The target was galactoside O-acetyltransferase.

Target sequence: MRRIERFPSPGEKNSMQYFSRIVGLPRLSFNFLILSFCRYLPWLGLKNWLYRRLLNVQIGKNVSVGLMAMFDVFFPQLISIGENSIIGYNATVLTHEFLVREYRKGRVEIGRGVVIGNSTVILPGVSIGDGAVVGACSLVNKDIPAGVLAAGVPARVIRVLKDED

Starting binder sequence: PSPEEVERRLKPLAREAIRKGKVWAAKFAKFVAKGQAFLENKDKLSDEERRKIERRLDREAKQLRKDFLRMVAHIQRKFNKIQRDANN

Modelled complex:
């Protein structure tokens, strides 16, 4: 089960219609601008420095965030990524969800030495254990144990990884 | 108020937003350049020199963010006033 907070929609419209009551337009615009700049920035060290300093993303040493990766615009500060991990091209890390009658938010905790495959989507409120590898084009909707290969929509454990992996 | 009158009020607001956005973008570009230079040279610095530069860059980051938030809030407030006036 994902670790999420649930909030009823502030009114009778779907919850996204009230986004400005959840996070003000100035902050959302700032987050989006910085995230948009960073997703096309090839300098891994500089990109991580900007994520840390301007968006308060917790990023460990030697993390590689691929081009076009996208972090949550509403609550990027709820993302943590352990050292030496790789976030593949075009991967998406979400810490919020809008639904018709509620919205949700939850931390995402990515461990050390994790590989997130290209174009994988990580939903709010999950943890990915150290040394796990998540295959490309996967949907992570629950915790992934340490040291495993997981893949699919939704992601499932394929096997336990050995040292030669 | 007519669509033409609303548009006439919106044009100077758009010009102001563009002008202020350009000023901020120049500050952002300088901040990015300072960050890159720091990262390229930090291993050559003493711990005290590194911390001093980090503190300065942290203050600049906060000011850069504050300036952006104030700019957008200001433009939003003016837009909302034009909308209120158009509805009355």
């Amino acid at each position: 089960m994902r670790r999420i907070e649930r909030f009823p929609s502030p009114g009778e419209k779907n919850s996204m219609q009230y986004f400005s009551r959840i996070v003000g337009l100035p902050r959302l615009s700032f987050n989006f601008l910085i995230l948009s700049f960073c997703r096309y920035l090839p300098w891994l060290g500089l990109k991580n420095w900007l994520y840390r300093r301007l968006l308060n993303v917790q990023i460990g040493k030697n993390v590689s965030v691929g081009l076009m990766a996208m972090f949550d615009v509403f609550f990027p500060q709820l993302i943590s990524i352990g050292e030496n991990s790789i976030i593949g091209y075009n991967a998406t890390v979400l810490t919020h969800e809008f639904l018709v009658r509620e919205y949700r938010k939850g931390r995402v905790e990515i461990g050390r030495g994790v590989v997130i495959g290209n174009s994988t989507v990580i939903l709010p409120g999950v943890s990915i254990g150290d040394g796990a590898v998540v295959g490309a084009c996967s949907l992570v909707n629950k915790d992934i144990p340490a040291g495993v290969l997981a893949a699919g929509v939704p992601a499932r454990v394929i096997r336990v990884l050995k040292d030669e992996d | 108020p007519s669509p033409e009158e609303v548009e006439r009020r919106l044009k100077p607001l758009a010009r102001e937003a563009i002008r202020k956005g350009k000023v901020w973008a120049a500050k952002f570009a300088k901040f990015v350049a300072k960050g890159q230079a720091f990262l390229e040279n930090k291993d050559k610095l003493s711990d005290e020199e590194r911390r001093k530069i980090e503190r300065r860059l942290d203050r600049e980051a906060k000011q850069l963010r504050k300036d952006f938030l104030r700019m957008v809030a200001h433009i939003q407030r003016k837009f909302n006033k034009i909308q209120r006036d158009a509805n009355n």

All structures and binding outcomes here were computed, and none was checked by experiment.

The first mutant was L39I+F68L+Q76F; relative to the starting design, predicted binding deteriorated sharply. In the starting binder, L39 on helix 1 lay against target L46 and W49, while on helix 2, F68 covered target S29, F30 and L33, and Q76 met target L25. The mutant could not be placed reliably on the target. Losing the broad ring at 68 may have mattered, but its effect could not be separated from the others.

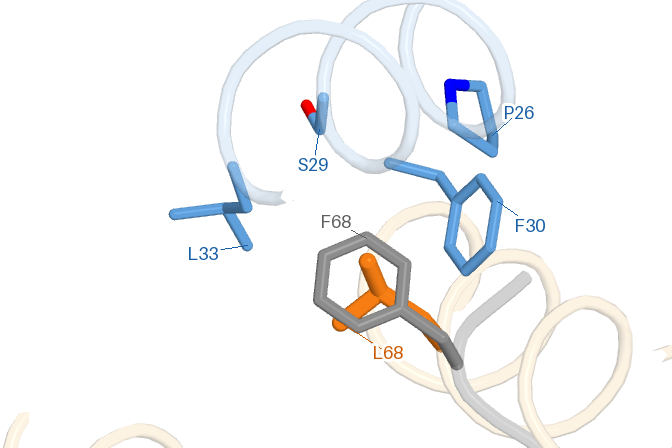
F68L beside target P26, S29, F30 and L33, with the old side chain in gray, the new one in orange and target residues in blue. Each close-up shows one of several predicted models, with close polar atoms joined by dashes; the text follows the consensus of the predictions, so the two can differ.

For the A61H+L69F mutant, the model predicted worse binding. Both positions were on helix 2, where A61 had only grazed target R53 and L54, and L69 had rested on target P26 and R27. No dependable pose emerged, so crowding by the larger rings was only a possible explanation. The starting design was kept.

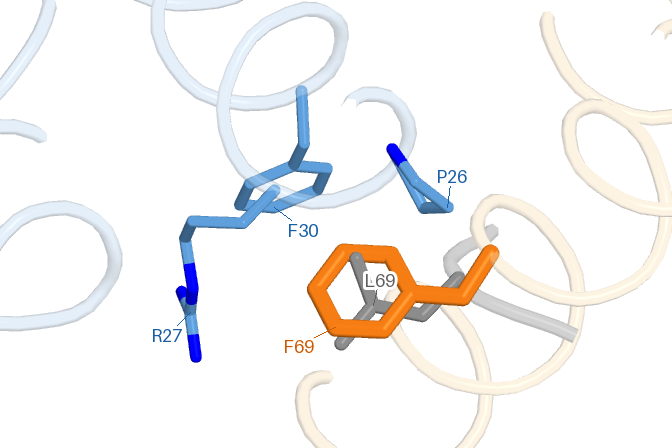
L69F beside target P26, R27 and F30.

E54D+R65K was flagged for a predicted affinity gain. On helix 2, E54 had made no lasting target contact, whereas the shorter D54 formed a salt bridge with target R53. Binder K65 behaved like the arginine it replaced, lying against target F30 with its positive charge near that of target R27. The new bridge was a plausible source of the gain, although neither substitution was tested alone. This became the best design so far.

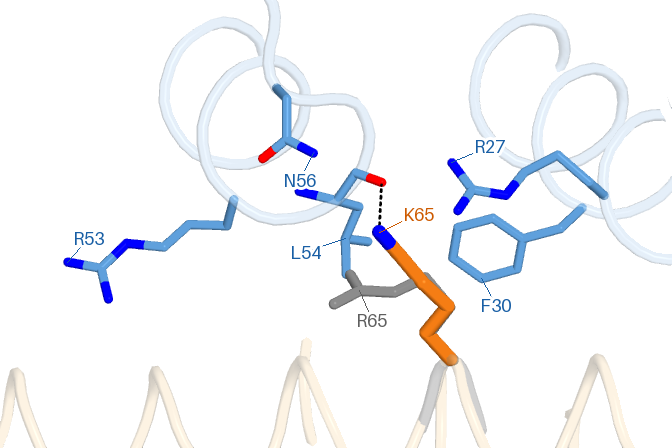
R65K among target R27, F30, R53, L54 and N56.

Next came Q36R+D54R+F68D; relative to the best design so far, modelled binding deteriorated greatly. Binder Q36 had touched target W43, D54 had paired with target R53, and F68 had covered target S29, F30 and L33. The mutant had no trustworthy pose. Chemically, it risked both repelling target R53 and burying a carboxylate against a largely hydrophobic patch.

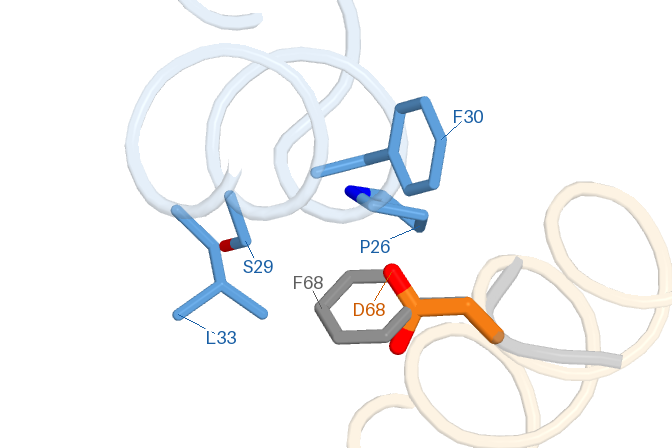
F68D, with the mutant laid onto the earlier design's pose, near target P26, S29, F30 and L33.

For the D54R+K65L+V72N mutant, binding was predicted to be far worse, and its placement was uncertain. Arginine again replaced the acidic partner of target R53. K65L removed a positive charge near target R27, while V72N put a polar amide where valine had met the ring of target P26. Any relief from repulsion at 65 was apparently outweighed.

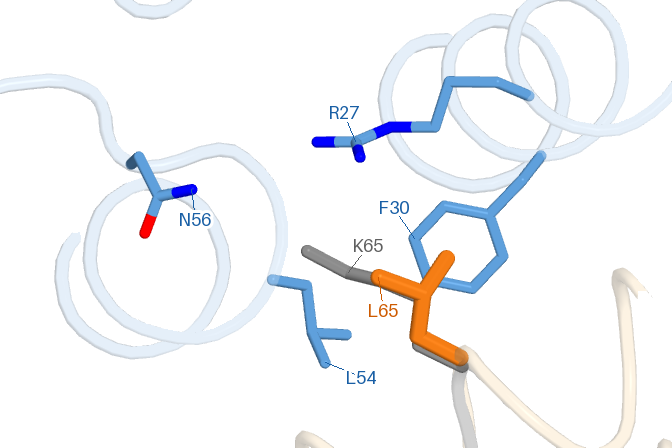
K65L near target R27, F30, L54 and N56.

R55A+K65R+F79Y registered as making little difference to predicted affinity. Binder positions 55 and 79 had no persistent target contact before or after, and the restored R65 still lay on target F30, close to target R27. This suggested that lysine and arginine were roughly interchangeable at 65, and pointed indirectly to D54 as the source of the earlier gain. These substitutions were not carried forward.

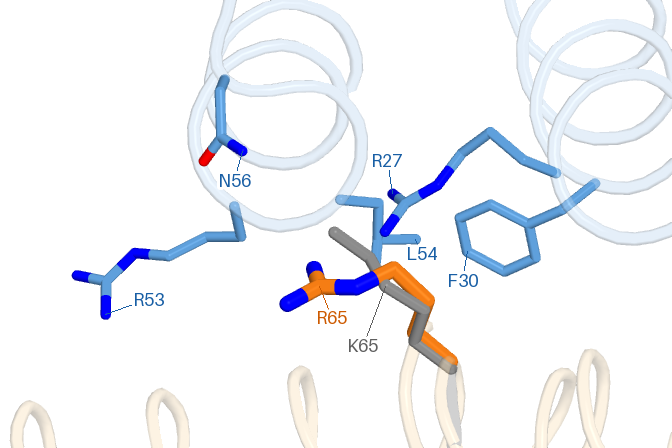
K65R among target R27, F30, R53, L54 and N56.

With W24I+L39F, predicted binding fell far below that of the best design so far. On helix 1, W24 had spanned target F30 and L33, and L39 had fitted against target L46 and W49. The model found no convincing pose. Isoleucine may have been too small to replace the indole surface, and phenylalanine too bulky for the leucine site.

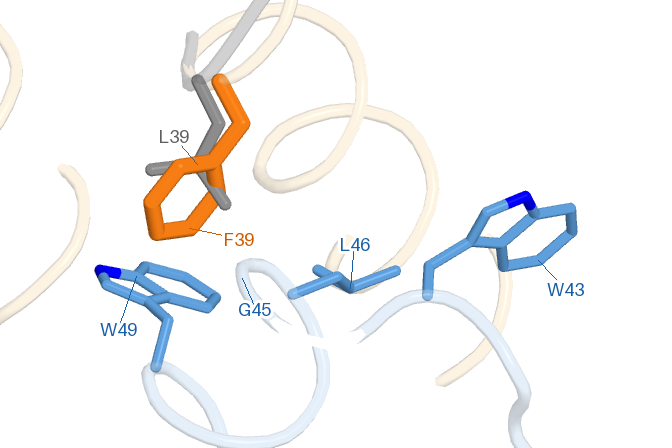
L39F beside target W43, G45, L46 and W49.

For the E4A+V72A+Q76E mutant, the computed interface bound better. On helix 2, the smaller A72 still touched target P26, and E76 lay against target L25 as glutamine had. Position 4 on helix 1 made no regular contact in either form. The contacts did not explain the improvement, though alanine generally suits a helix better than valine. All three substitutions were carried forward alongside E54D+R65K.

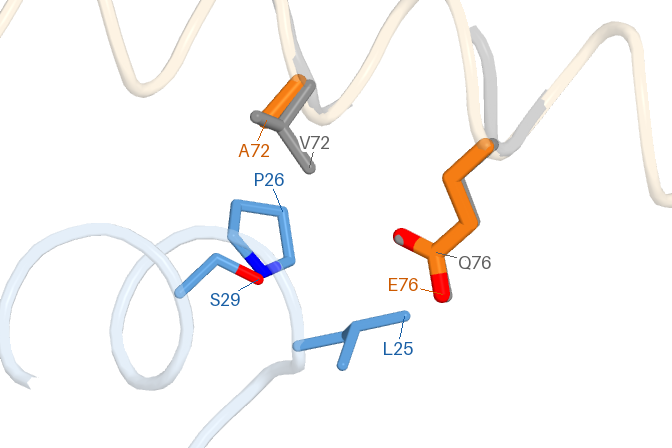
Q76E and V72A beside target L25, P26 and S29.

W24F+F28R+F31H+L39K was flagged for a large predicted affinity loss. It rewrote the hydrophobic face of helix 1, where W24 had met target F30 and L33, F28 target I34 and F37, F31 target W49 and L54, and L39 target L46 and W49. No reliable complex was obtained. Charged and polar side chains were probably poor partners for this nonpolar surface, which offered little compensation for stripping away their water.

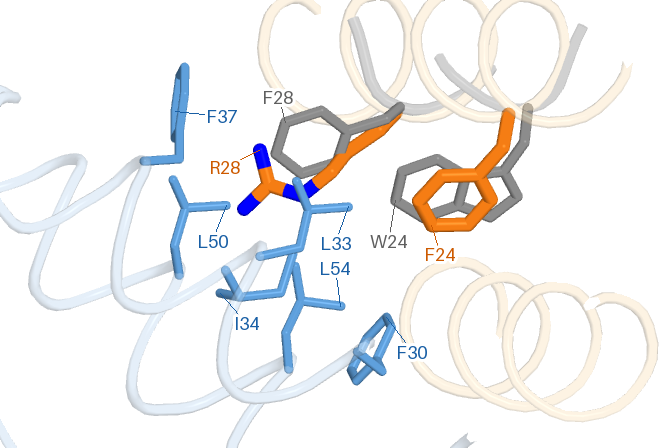
W24F and F28R, with the mutant laid onto the earlier design's pose, near target F30, L33, I34 and F37.

The next mutant was F31Y+V32W+F68W+L69I; against the best design so far, predicted binding deteriorated severely. Binder Y31 stayed on target W49 and L54, and I69 on target P26 and R27. Binder W32 kept target L46 but exchanged target L50 for F37. Binder W68 retained the old packing and added hydrogen bonds to target S29 and the backbone of target P26. These contacts gave no clear reason for the loss, although the bulkier rings may have spoiled the fit.

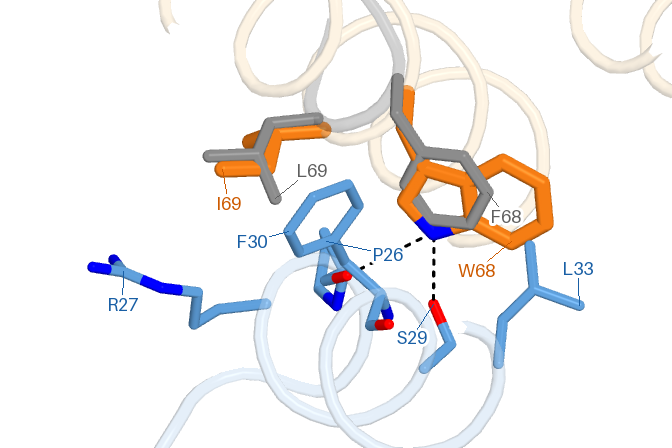
F68W and L69I beside target P26, R27, S29, F30 and L33.

For the D54P+D58Y+L69D+A73W mutant, modelled binding was much worse, with no settled pose. D54P removed the salt bridge to target R53 and put a helix-breaking residue into helix 2, while L69D placed a charge where leucine had covered target P26 and R27. Binder D58 and A73 had only brushed target R53 and P26, respectively, and both became large aromatics. Any of these could have contributed.

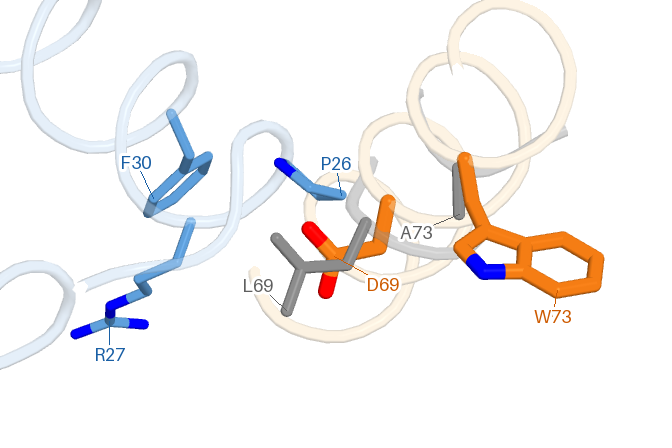
L69D and A73W near target P26, R27 and F30.

Q36N+A61D+E76R came with a steep drop in predicted affinity. Binder Q36 had reached target W43 and L46, A61 had skimmed target R53 and L54, and E76 had leaned on target L25. An aspartate near target R53 might have offered another charge pair, but the mutant could not be positioned with confidence, and the old contacts did not reveal the cause.

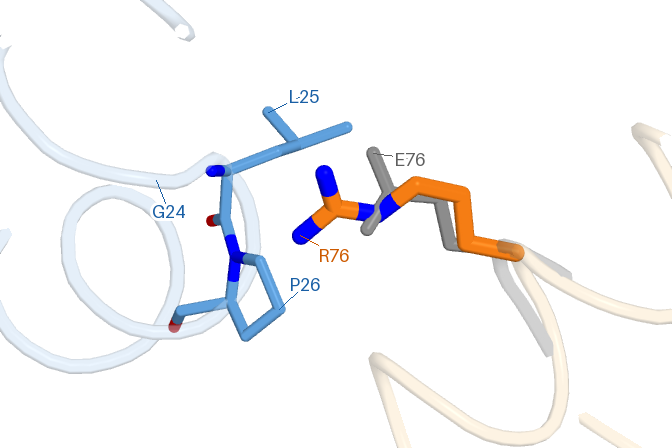
E76R, with the mutant laid onto the earlier design's pose, near target G24, L25 and P26.

With G35W+Q36L+D58E+K65F, predicted binding deteriorated heavily relative to the best design so far. Binder G35 had lightly touched target L46 and W49, Q36 had met target W43 and L46, and D58 had grazed target R53. Binder K65, though near the like charge of target R27, had lain against target F30 and L54 and hydrogen-bonded to the latter's backbone. The new pose was unresolved. Tryptophan may not have fitted the space left by glycine, and a phenylalanine side chain could not donate a hydrogen bond.

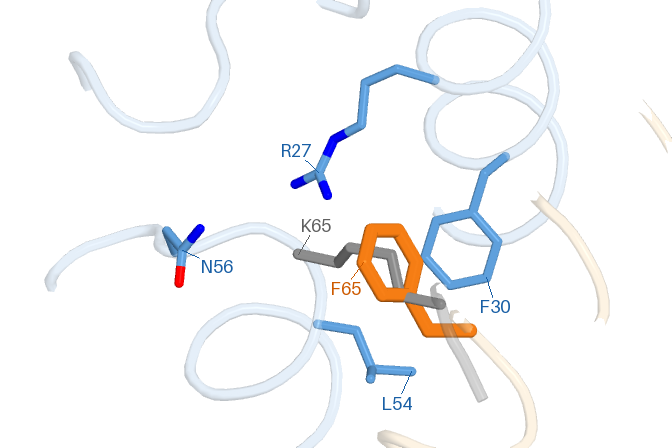
K65F near target R27, F30, L54 and N56.

For the E7A+K30T+F79Y+Q83M mutant, the model predicted better binding. Binder positions 7 and 30 on helix 1 and 79 and 83 on helix 2 made no sustained target contact before or after, so the contacts left the gain unexplained. An indirect effect on the binder's own helices was possible. The whole set was added to the best design so far.

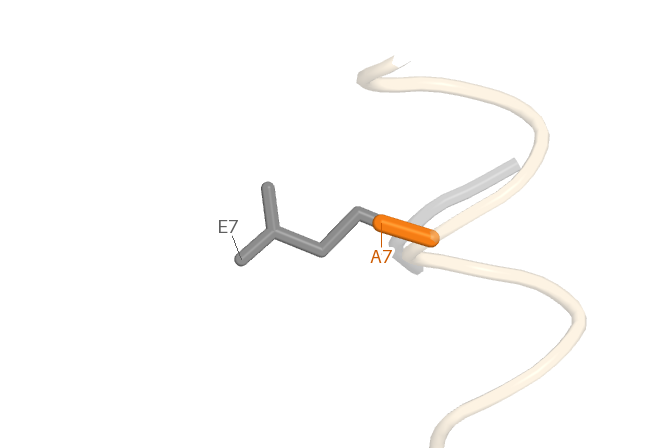
E7A, with no target residue close enough to be drawn.

E40D+L57S+K65E+A73L was flagged for a predicted affinity loss. Binder E65 turned the like-charge pairing with target R27 into a salt bridge and kept target F30, while L73 settled against target P26. Binder L39 also gained target G45, and binder A61 gained target R53. However, the shorter D40 lost target W43, binder E76 lost target L25, and S57, though still touching target W49, offered it less nonpolar surface than leucine. These costs may have outweighed the new bridge, and the mutant was dropped.

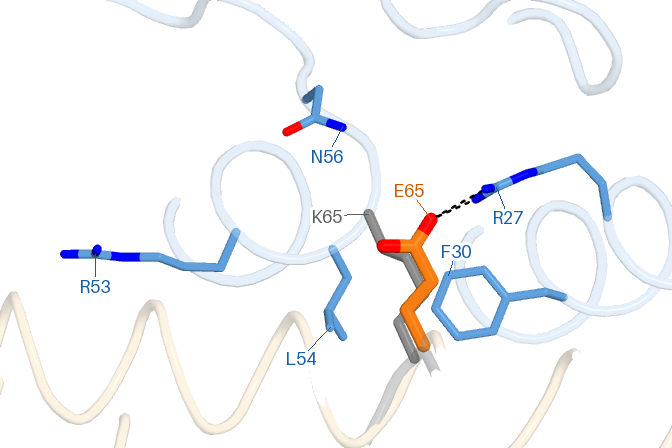
K65E among target R27, F30, R53, L54 and N56.

Then came F31L+D54E+F68Q+L69F; relative to the best design so far, computed binding deteriorated sharply. Binder F31 had covered target W49, L50 and L54, and D54 had held target R53 through a salt bridge and a backbone hydrogen bond. Binder F68 had rested on target S29, F30 and L33, and L69 on target P26 and R27. Without a credible pose, the lost rings at 31 and 68, the longer acid at 54 and the extra bulk at 69 all remained possible causes.

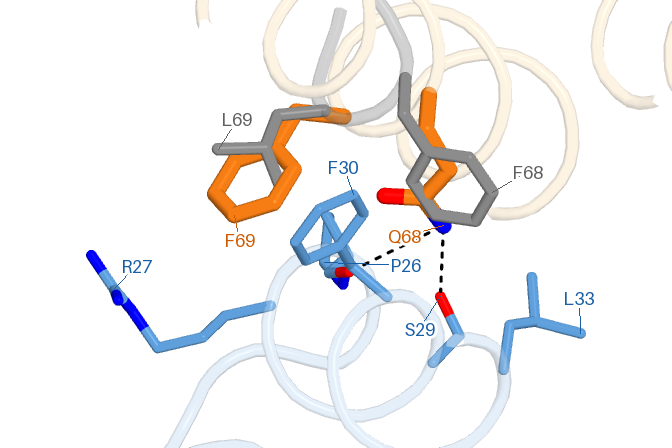
F68Q and L69F beside target P26, R27, S29, F30 and L33.

For the W24L+F31S+A72W mutant, binding was expected to be far weaker, and no clear binding mode appeared. Helix 1 lost the ring that had met target F30 and L33 and the one that had met target W49, L50 and L54, probably leaving hydrophobic surface uncovered. On helix 2, tryptophan may have crowded target P26, where alanine had sufficed.

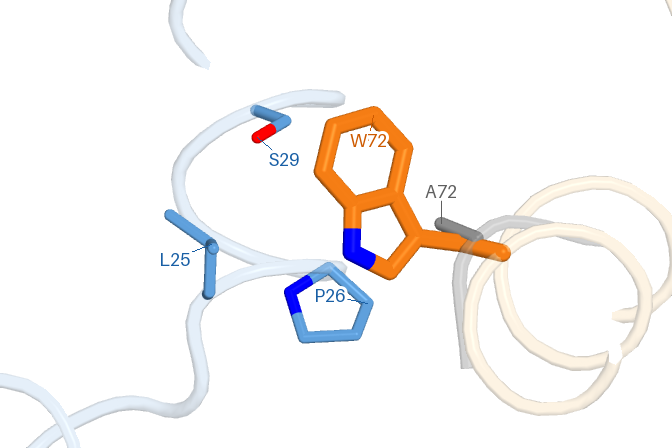
A72W beside target L25, P26 and S29.

L39W+L57Y+L69I registered a large loss in predicted affinity. Binder W39 touched target G45 in place of target L46 and W49, whereas Y57 kept target W49 and I69 kept target P26 and R27. Elsewhere, binder D58 gained a salt bridge to target R53, binder A61 closed against the same arginine, and binder A73 met target P26. These additions did not compensate. The lost leucine packing at 39 was a plausible cause, though L69I had also appeared in an earlier mutant that fared badly.

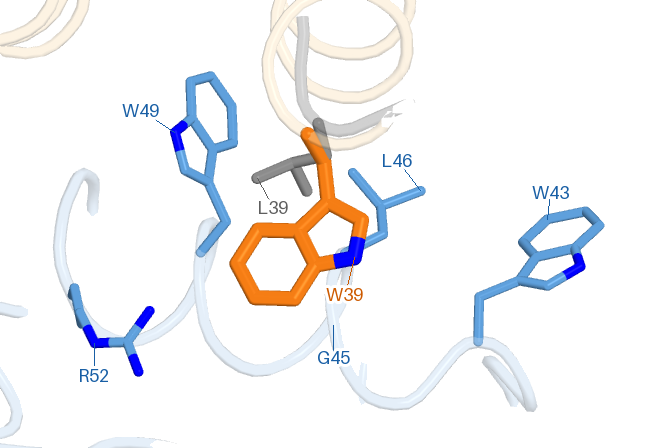
L39W beside target W43, G45, L46, W49 and R52.

The best design overall carried E4A+E7A+K30T+E54D+R65K+V72A+Q76E+F79Y+Q83M. It had a confidently modelled interface and was predicted to bind far better than the starting design.

Final binder sequence: PSPAEVARRLKPLAREAIRKGKVWAAKFATFVAKGQAFLENKDKLSDEERRKIDRRLDREAKQLKKDFLRMAAHIERKYNKIMRDANN

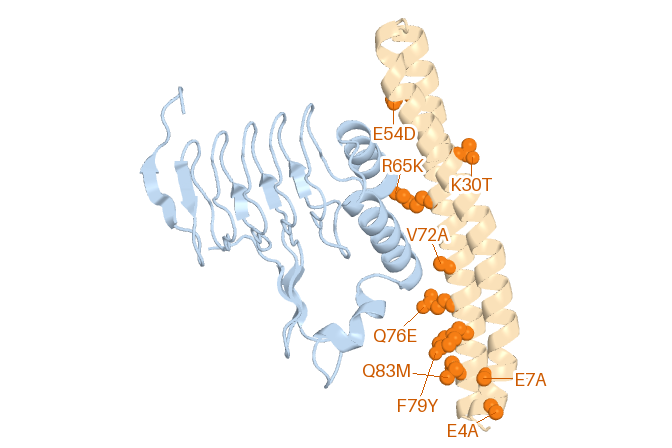
The whole final complex, with the target in pale blue, the binder in pale orange and side chains that differ from the start as orange spheres.

The predictions favored a closely fitted hydrophobic face with a well-placed acid beside it. On binder helix 1, that meant aromatic W24, F28 and F31 over target F30, L33, I34, F37, W49, L50 and L54, and medium-sized aliphatic V32 and L39 around target L46. Binder Q36 and E40 reached target L46 and W43, respectively. On helix 2, the favored residues were L57 against target W49, F68 against target S29, F30 and L33, and L69 against target P26 and R27. Aspartate at 54 paired with target R53, lysine or arginine at 65 lay on target F30, a small residue at 72 met target P26, and E76 met target L25.

The predictions disfavored mutants that shrank the binder's interface aromatics, put charges on its hydrophobic face, replaced D54, or brought large rings to binder positions 32, 35, 39, 69 or 72. Extra hydrogen bonds or salt bridges did not ensure better predicted binding. Because every mutant combined substitutions, these preferences for individual positions remained inferences.